Q: The target is GTP cyclohydrolase 1 type 2 homolog, from Bacteroidales: MKIKQIVSALERFAPLPLQDGFDNAGLQIGLTEAEATGALLCLDVTEAVLDEAIALGYNLVISHHPLIFKGYKSITGKDYVERCILKAIKNDIVIYSAHTNLDNAYGGVNYKIAEKIGLKNLQVLEPKENSLQDDLTQAGAGMVGELDEPETELEFLKRIKKTFEVGCVRHNRLTGREIQKVSLCGGAGAFLLPQAIRAGADVFITGEIKYHDYFGHEGDILMAEIGHYESEQYTKEIFYSIIRDLFPNFALQSSKINTNPIKYL

The starting minibinder is: GEEEIRRALEEMVEEAKKNTPESKEAVKRFVERLKEKYGGDKEKVIEILKRLIKLFLKEGVPMYFGLKLPFVIEDIREQ

A model of the two together, with the target as the first chain:
Amino acid sequence: MKIKQIVSALERFAPLPLQDGFDNAGLQIGLTEAEATGALLCLDVTEAVLDEAIALGYNLVISHHPLIFKGYKSITGKDYVERCILKAIKNDIVIYSAHTNLDNAYGGVNYKIAEKIGLKNLQVLEPKENSLQDDLTQAGAGMVGELDEPETELEFLKRIKKTFEVGCVRHNRLTGREIQKVSLCGGAGAFLLPQAIRAGADVFITGEIKYHDYFGHEGDILMAEIGHYESEQYTKEIFYSIIRDLFPNFALQSSKINTNPIKYL
Amino acid sequence: GEEEIRRALEEMVEEAKKNTPESKEAVKRFVERLKEKYGGDKEKVIEILKRLIKLFLKEGVPMYFGLKLPFVIEDIREQ
Repeated sequence: MKIKQIVSALERFAPLPLQDGFDNAGLQIGLTEAEATGALLCLDVTEAVLDEAIALGYNLVISHHPLIFKGYKSITGKDYVERCILKAIKNDIVIYSAHTNLDNAYGGVNYKIAEKIGLKNLQVLEPKENSLQDDLTQAGAGMVGELDEPETELEFLKRIKKTFEVGCVRHNRLTGREIQKVSLCGGAGAFLLPQAIRAGADVFITGEIKYHDYFGHEGDILMAEIGHYESEQYTKEIFYSIIRDLFPNFALQSSKINTNPIKYL
Repeated sequence: GEEEIRRALEEMVEEAKKNTPESKEAVKRFVERLKEKYGGDKEKVIEILKRLIKLFLKEGVPMYFGLKLPFVIEDIREQ
């Protein structure tokens, strides 16, 4: 089986045109005509993840975050990206990323987060224009849905902390209302806060919220920051499900390396 | 008729919510039976599959059950 068959299958579920304009989703390194020996799934490509792929004999690494996000005038091992590029090329490892196209896709990152929280009546916060012409898929940024039963703000936050294995949940002042309508966006999703407010959400959850983004919303909506890695960690389950179902005998593994660069004391 | 389709969709949603290996096979068999019964009318099959996707989203069915359905629809359109 050629690597391009796996890449094409991923692109059917998360078409590259769904990615945001700033993004560099898709093939990062390598030639997809090569025979696939196995695929290693990760959030971020690091030298340790590439070493894991080498040890397994796998020649495909699939990540959520692109390895290459800017242009390079030279590749001489000056930073971790260049060292990963060199290592991948020297070992004939193909690197592919499904990034904001997967965030925006039906069945993508935000749908998985909503599932982990237990939400129903799912709708995207910011529909993509072309996806609204095809009611087959609900493509777009973010998610909003409803819990079966309302929860207190503290009960909800404690449950989210446990579910996403969060070291520290940062949040604004409690509103004093119960949580039933939950809005979310994995990763750096604070830009969707206006859409969450317009949707009437009781809470907005994302991976990163800047200090000044908290200002001016006291009493309007509970805002919670759960960590970028933590919010997206289940993305590997999406890759696994797609590939395992389509290619049941293919060598496939989620990376055992925790690549979260952030620690809590 | 329409009532039979509605009931079958509701039953499939309830089965998928159980989230068991048997549930996964039941959804696969439902899609196969739908194509057998209505396969002469591509638009009918597509319409019913779209309704199932919408119900899965409404009911919070685990995403695994719906991931293939857009793919099946695309394949039907390309026949």

A: All structures and outcomes here are computed predictions rather than measurements, so real binding may differ.

Q: What happens when the binder changes Pro62 to Asn and Pro70 to Tyr?

A: Predicted binding is weaker, so the start remains the running best. Pro62, in a loop, grazes the target's Glu115, while Pro70, in helix 4, rests against target Tyr106 and Leu136. The mutant cannot be placed reliably on the target, so contacts cannot explain the loss.

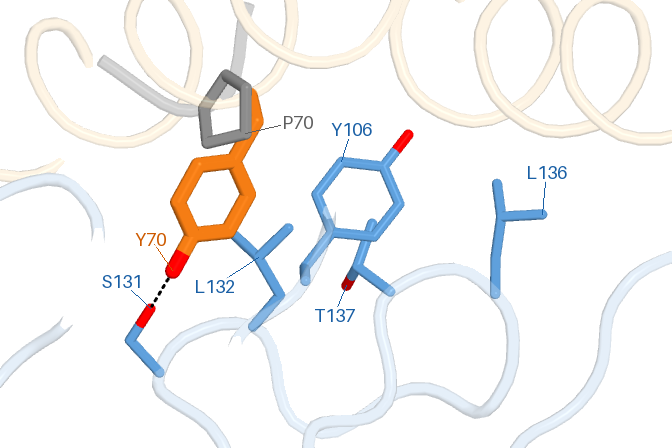
Pro70 to Tyr near target Tyr106 and Leu136, with the old side chain gray, the new one orange and target residues blue. Only one of the repeated predictions is pictured each time, with dashes for its possible hydrogen bonds; the description keeps to bonds found in a majority of the models.

Q: What about Lys54 to Val, in helix 3?

A: Predicted affinity is about the same, and the change is not kept. Lysine only brushes the target's Asp135, whereas valine lies against neighboring Leu136. Binder Lys28 also gains a salt bridge to target Asp245, but these additions bring no clear benefit.

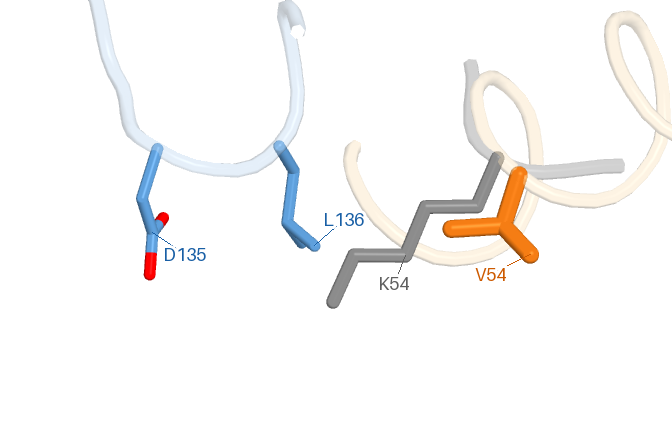
Lys54 to Val, beside target Asp135 and Leu136.

Q: And Pro70 to Arg?

A: Predicted binding is essentially unchanged, so proline stays. Arginine trades proline's contacts for hydrogen bonds to the backbone of target Arg12 and Phe13, plus contact with Thr137. Meanwhile, binder Ile53 leaves target Tyr106 and binder Leu57 leaves target Leu122, which may cancel any gain.

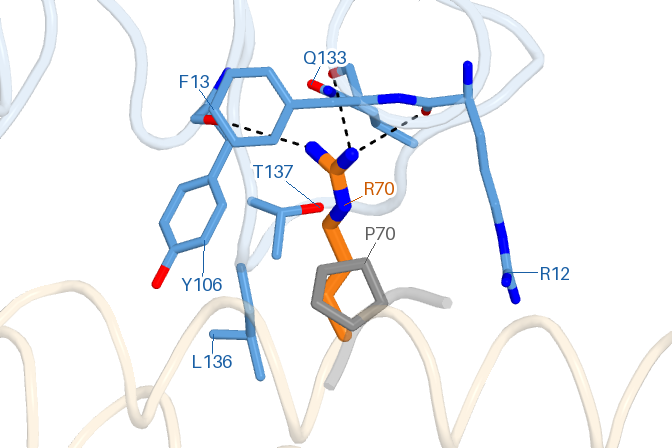
Pro70 to Arg, with target Arg12, Phe13, Tyr106 and Thr137.

Q: How does Leu67 to Trp, in helix 4, fare?

A: Predicted binding is much stronger, and this mutant becomes the running best. Leucine touches the target's Phe13 and Gly107. Tryptophan keeps Phe13 and reaches Ile242, Asp245 and Leu246 on a target helix. Its broad rings probably fill this largely hydrophobic site better, outweighing the loss of binder Met63's backbone hydrogen bond and Lys68's packing.

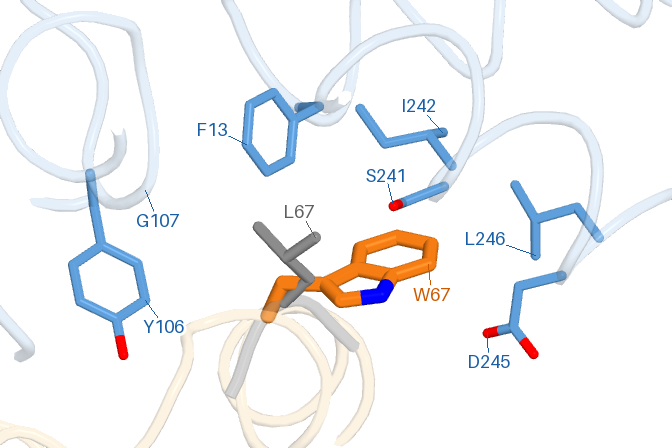
Leu67 to Trp, among target Phe13, Ile242, Asp245 and Leu246.

Q: With Trp67 in place, what does Phe71 to Tyr do?

A: Predicted affinity is far lower, so phenylalanine stays. Both rings reach from helix 4 to the target's Arg12 and Phe13, and the tyrosine residue adds hydrogen bonds to both. Binder Arg77, however, loses a salt bridge to target Asp135. The hydroxyl may be costly to bury, but the contacts do not readily explain so large a drop.

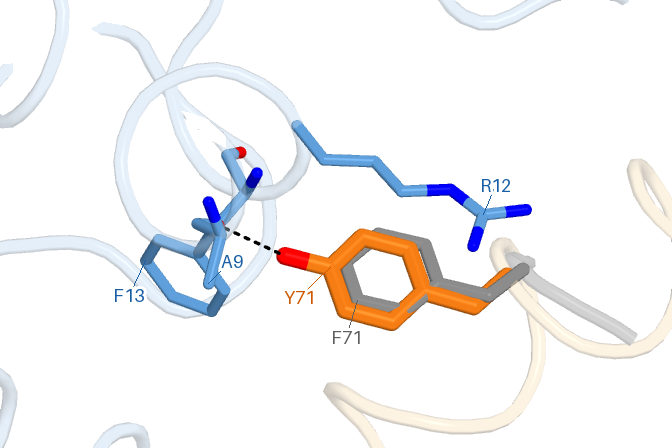
Phe71 to Tyr, near target Ala9, Arg12 and Phe13.

Q: What does Pro70 to Arg do in the Trp67 design?

A: It makes predicted binding much stronger and joins Trp67 in the running best. Proline here touches only target Tyr106. Arginine again hydrogen-bonds to the backbone of target Arg12 and Phe13, and lies against Phe13 and Gln133. Although Trp67 leaves target Leu246, binder Met63 and Tyr64 regain hydrogen bonds to target Glu115 and Asp245, respectively. The same change is neutral alongside Leu67, so tryptophan may seat the helix in a way that lets arginine help.

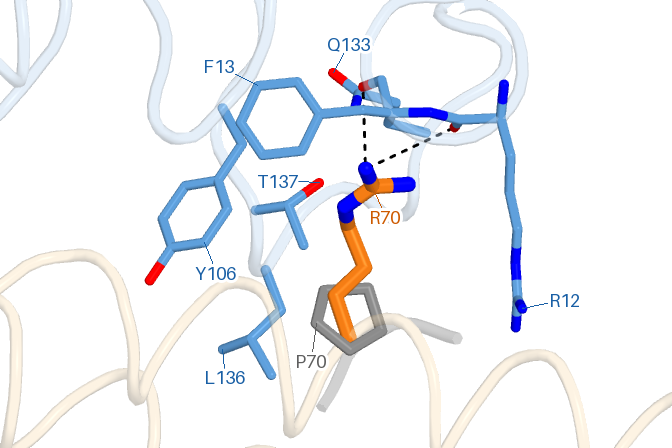
Pro70 to Arg, with target Arg12, Phe13 and Gln133.

Q: How about Trp67 to Tyr?

A: Predicted affinity is lower, and tryptophan is retained. On the target, tyrosine keeps Phe13, touches Tyr106 and hydrogen-bonds to Ser241, but gives up Ile242 and Asp245. A new polar bond apparently cannot replace the larger ring system's coverage.

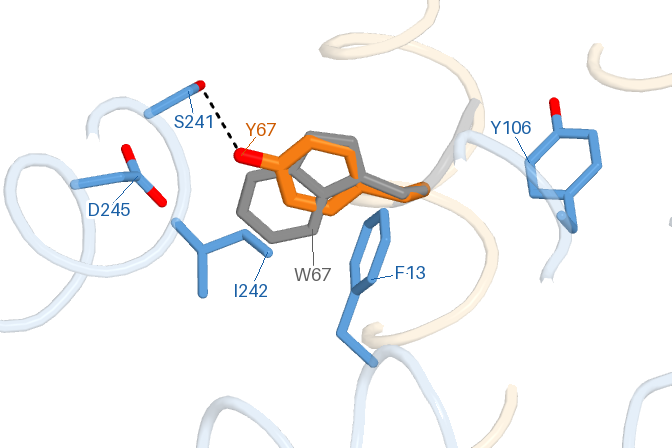
Trp67 to Tyr, among target Phe13, Tyr106, Ser241 and Ile242.

Q: And Trp67 to Ile together with Glu74 to Gln, also in helix 4?

A: Predicted binding is far weaker, and neither is kept. Isoleucine, like the original leucine, reaches only target Phe13 and Gly107. Glutamine replaces a salt bridge to target Arg12 with a hydrogen bond to its backbone. Binder Leu57 and Met63 also lose hydrogen bonds. Reduced packing and lost charge pairing could both contribute.

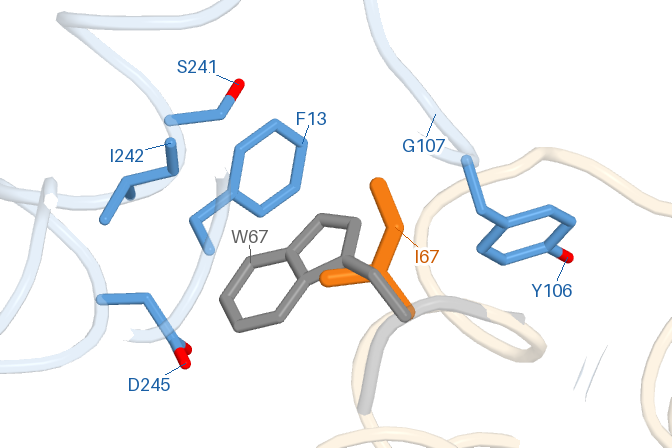
Trp67 to Ile, with target Phe13, Gly107, Ile242 and Asp245.

Q: What comes of Leu57 to Phe with Asp75 to Pro?

A: The pair gives much lower predicted affinity and is dropped. Leu57, in helix 3, nestles against target Tyr106, Tyr111 and Leu122, and its backbone hydrogen-bonds to that of Asn121 and Leu122. Phenylalanine loses those bonds and the Tyr111 contact, and binder Lys58 loses its backbone bond too. Proline removes Asp75's salt bridge to target Arg12 and may distort helix 4. Either change could be responsible.

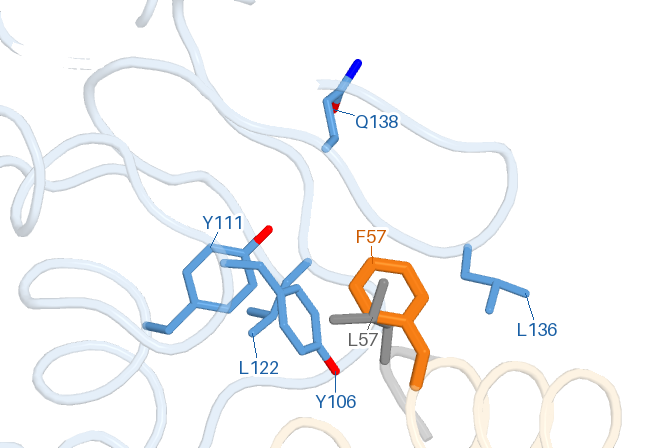
Leu57 to Phe, near target Tyr106, Tyr111 and Leu122.

Q: What about Met63 to Lys, in helix 4?

A: Predicted binding is much weaker, so methionine stays. It fits against the target's Tyr106, Gly107 and Tyr111, with a backbone hydrogen bond to Glu115. Lysine forms a salt bridge with Glu115 but keeps only the Tyr111 packing, and binder Leu57 loses its bond to target Leu122. This aromatic patch seems to prefer an uncharged, hydrophobic partner.

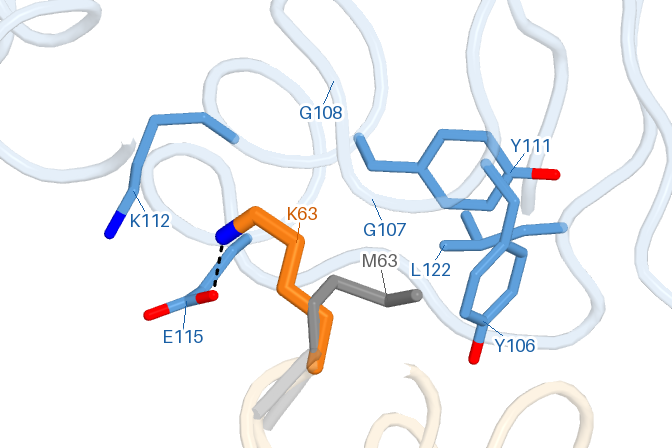
Met63 to Lys, with target Tyr106, Gly107, Tyr111 and Glu115.

Q: How do Ile53 to Leu and Trp67 to Arg fare together?

A: Predicted affinity is far lower, leaving the running best as it is. In helix 3, position 53 shifts its contact from target Tyr106 to Leu136. Arginine keeps target Phe13 and Ile242 and hydrogen-bonds to Ser241, but loses Asp245. A slender, charged side chain may replace tryptophan poorly, though its effect is not isolated here.

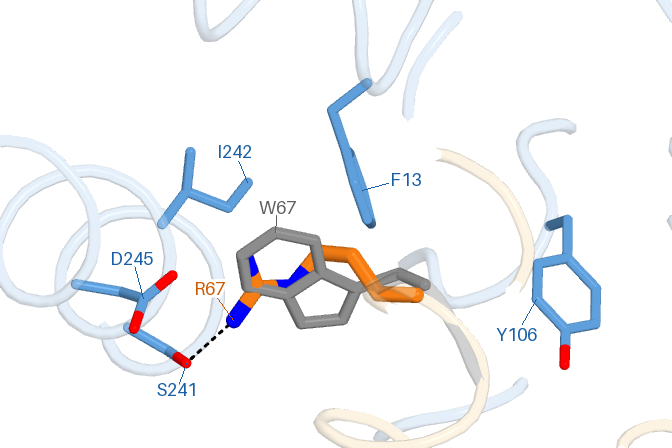
Trp67 to Arg, among target Phe13, Ser241, Ile242 and Asp245.

Q: And Lys68 to Glu with Glu74 to Tyr?

A: This mutant has much weaker predicted binding and is set aside. In the running best, these helix 4 residues form salt bridges with target Asp245 and Arg12, respectively. The mutant's position on the target is uncertain, but reversing one charge and removing the other plausibly undoes both pairings.

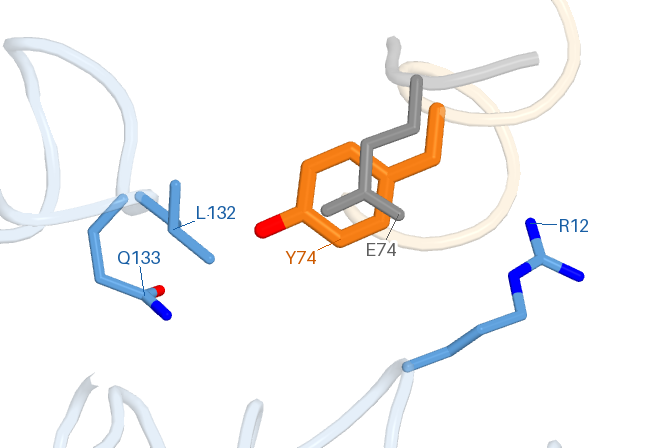
Glu74 to Tyr, near target Arg12, Leu132 and Gln133.

Q: What happens with Leu57 to Met and Phe71 to Arg?

A: Predicted affinity is much lower, and both are discarded. Methionine preserves leucine's backbone bonds and tyrosine contacts but no longer packs against target Leu122. Arginine exchanges phenylalanine's contacts with target Arg12 and Phe13 for Leu246, and brings a positive charge near Arg12. Repulsion is a plausible cause, although the two changes cannot be separated.

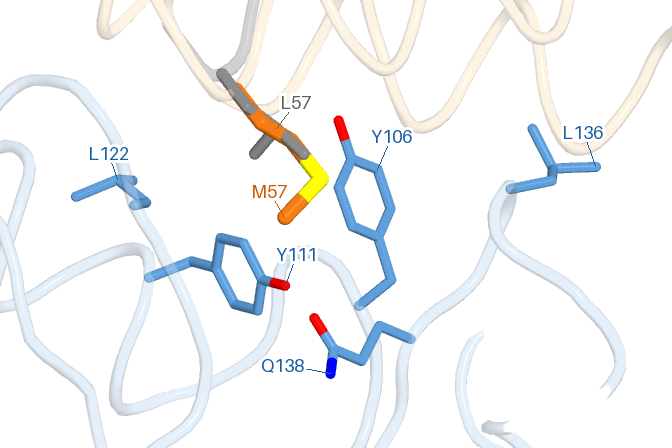
Leu57 to Met, beside target Tyr106, Tyr111 and Leu122.

Q: How about Lys50 to Arg, in helix 3?

A: Predicted binding stays about level, so lysine remains. Both residues touch the target's Leu136 and form a salt bridge with its Asp134. Arginine adds a bridge to target Asp135, perhaps offset by binder Leu57 losing its packing against target Tyr111 and Leu122.

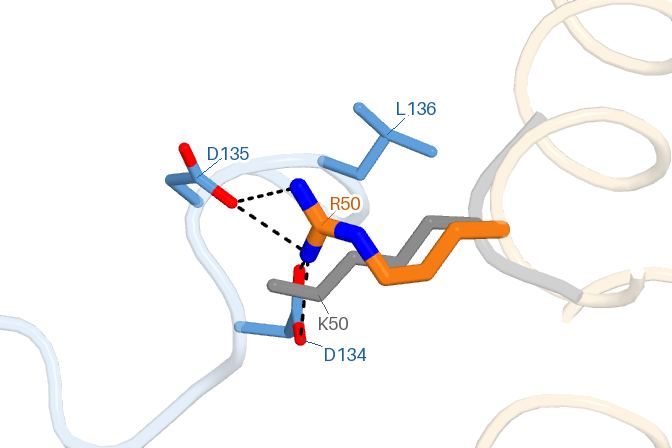
Lys50 to Arg, with target Asp134, Asp135 and Leu136.

Q: What do Leu57 to Asn and Glu59 to Val, both in helix 3, do?

A: Predicted affinity is higher, and both enter the running best. Asparagine leaves the target's tyrosines but lies against its Asn121 and Leu122, hydrogen-bonding to the backbone of each, a natural fit for a polar residue beside a loop. Valine, like the glutamate it replaces, only skims target Lys120. Binder Lys17 is no longer near that lysine, possibly easing repulsion, while binder Lys58 loses its backbone bond to target Asn121. Neither change can take the credit alone.

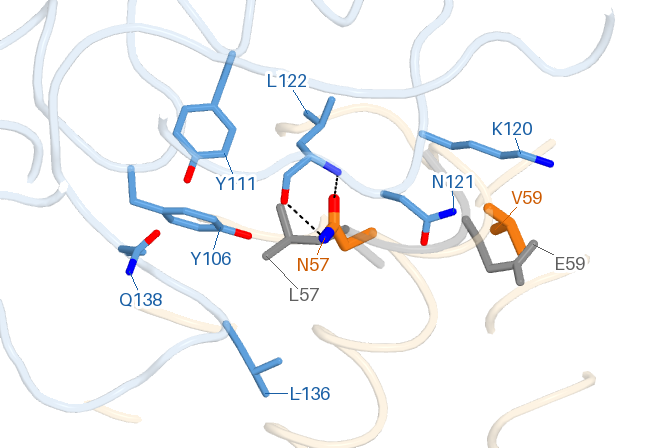
Leu57 to Asn and Glu59 to Val, near target Lys120, Asn121 and Leu122.

Q: Which design is best overall?

A: The one carrying Leu57 to Asn, Glu59 to Val, Leu67 to Trp and Pro70 to Arg. Its predicted binding is much stronger than the start's, and its interface is modelled with confidence.

Its sequence is: GEEEIRRALEEMVEEAKKNTPESKEAVKRFVERLKEKYGGDKEKVIEILKRLIKLFNKVGVPMYFGWKLRFVIEDIREQ

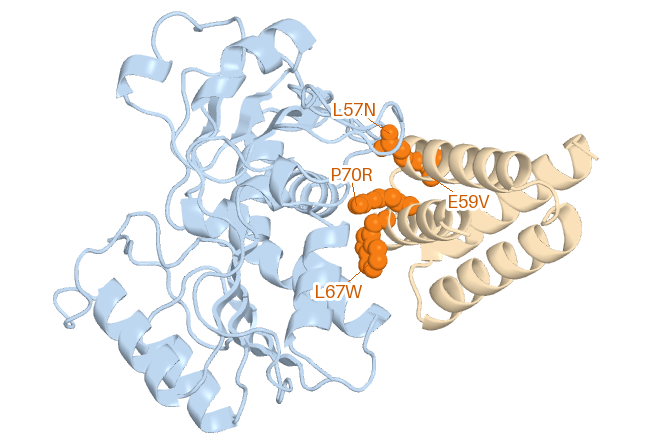
The whole final complex, with the target pale blue, the binder pale orange and side chains that differ from the start as orange spheres.

Q: What does this target want from a binder?

A: The predictions favor an interface carried mainly by binder helix 4. Position 67 does best with tryptophan, broad enough to span target Phe13 and Ile242. Alongside it, Arg70 supplies hydrogen bonds to the target's backbone. Hydrophobic Met63 suits the target's Tyr106 and Tyr111, and Phe71 suits its Arg12 and Phe13.

Around that core, binder Lys68 pairs with target Asp245, and binder Glu74 and Asp75 with target Arg12, although the evidence for keeping these charges comes from combined changes. In helix 3, Asn57 and Val59 are favored as a pair beside the target's loop from Lys120 to Leu122.

The predictions argue against smaller side chains at binder position 67, lysine at 63, tyrosine at 71 and probably a positive charge facing target Arg12. Above all, they discourage giving up hydrophobic packing in helix 4's core for an extra hydrogen bond or salt bridge.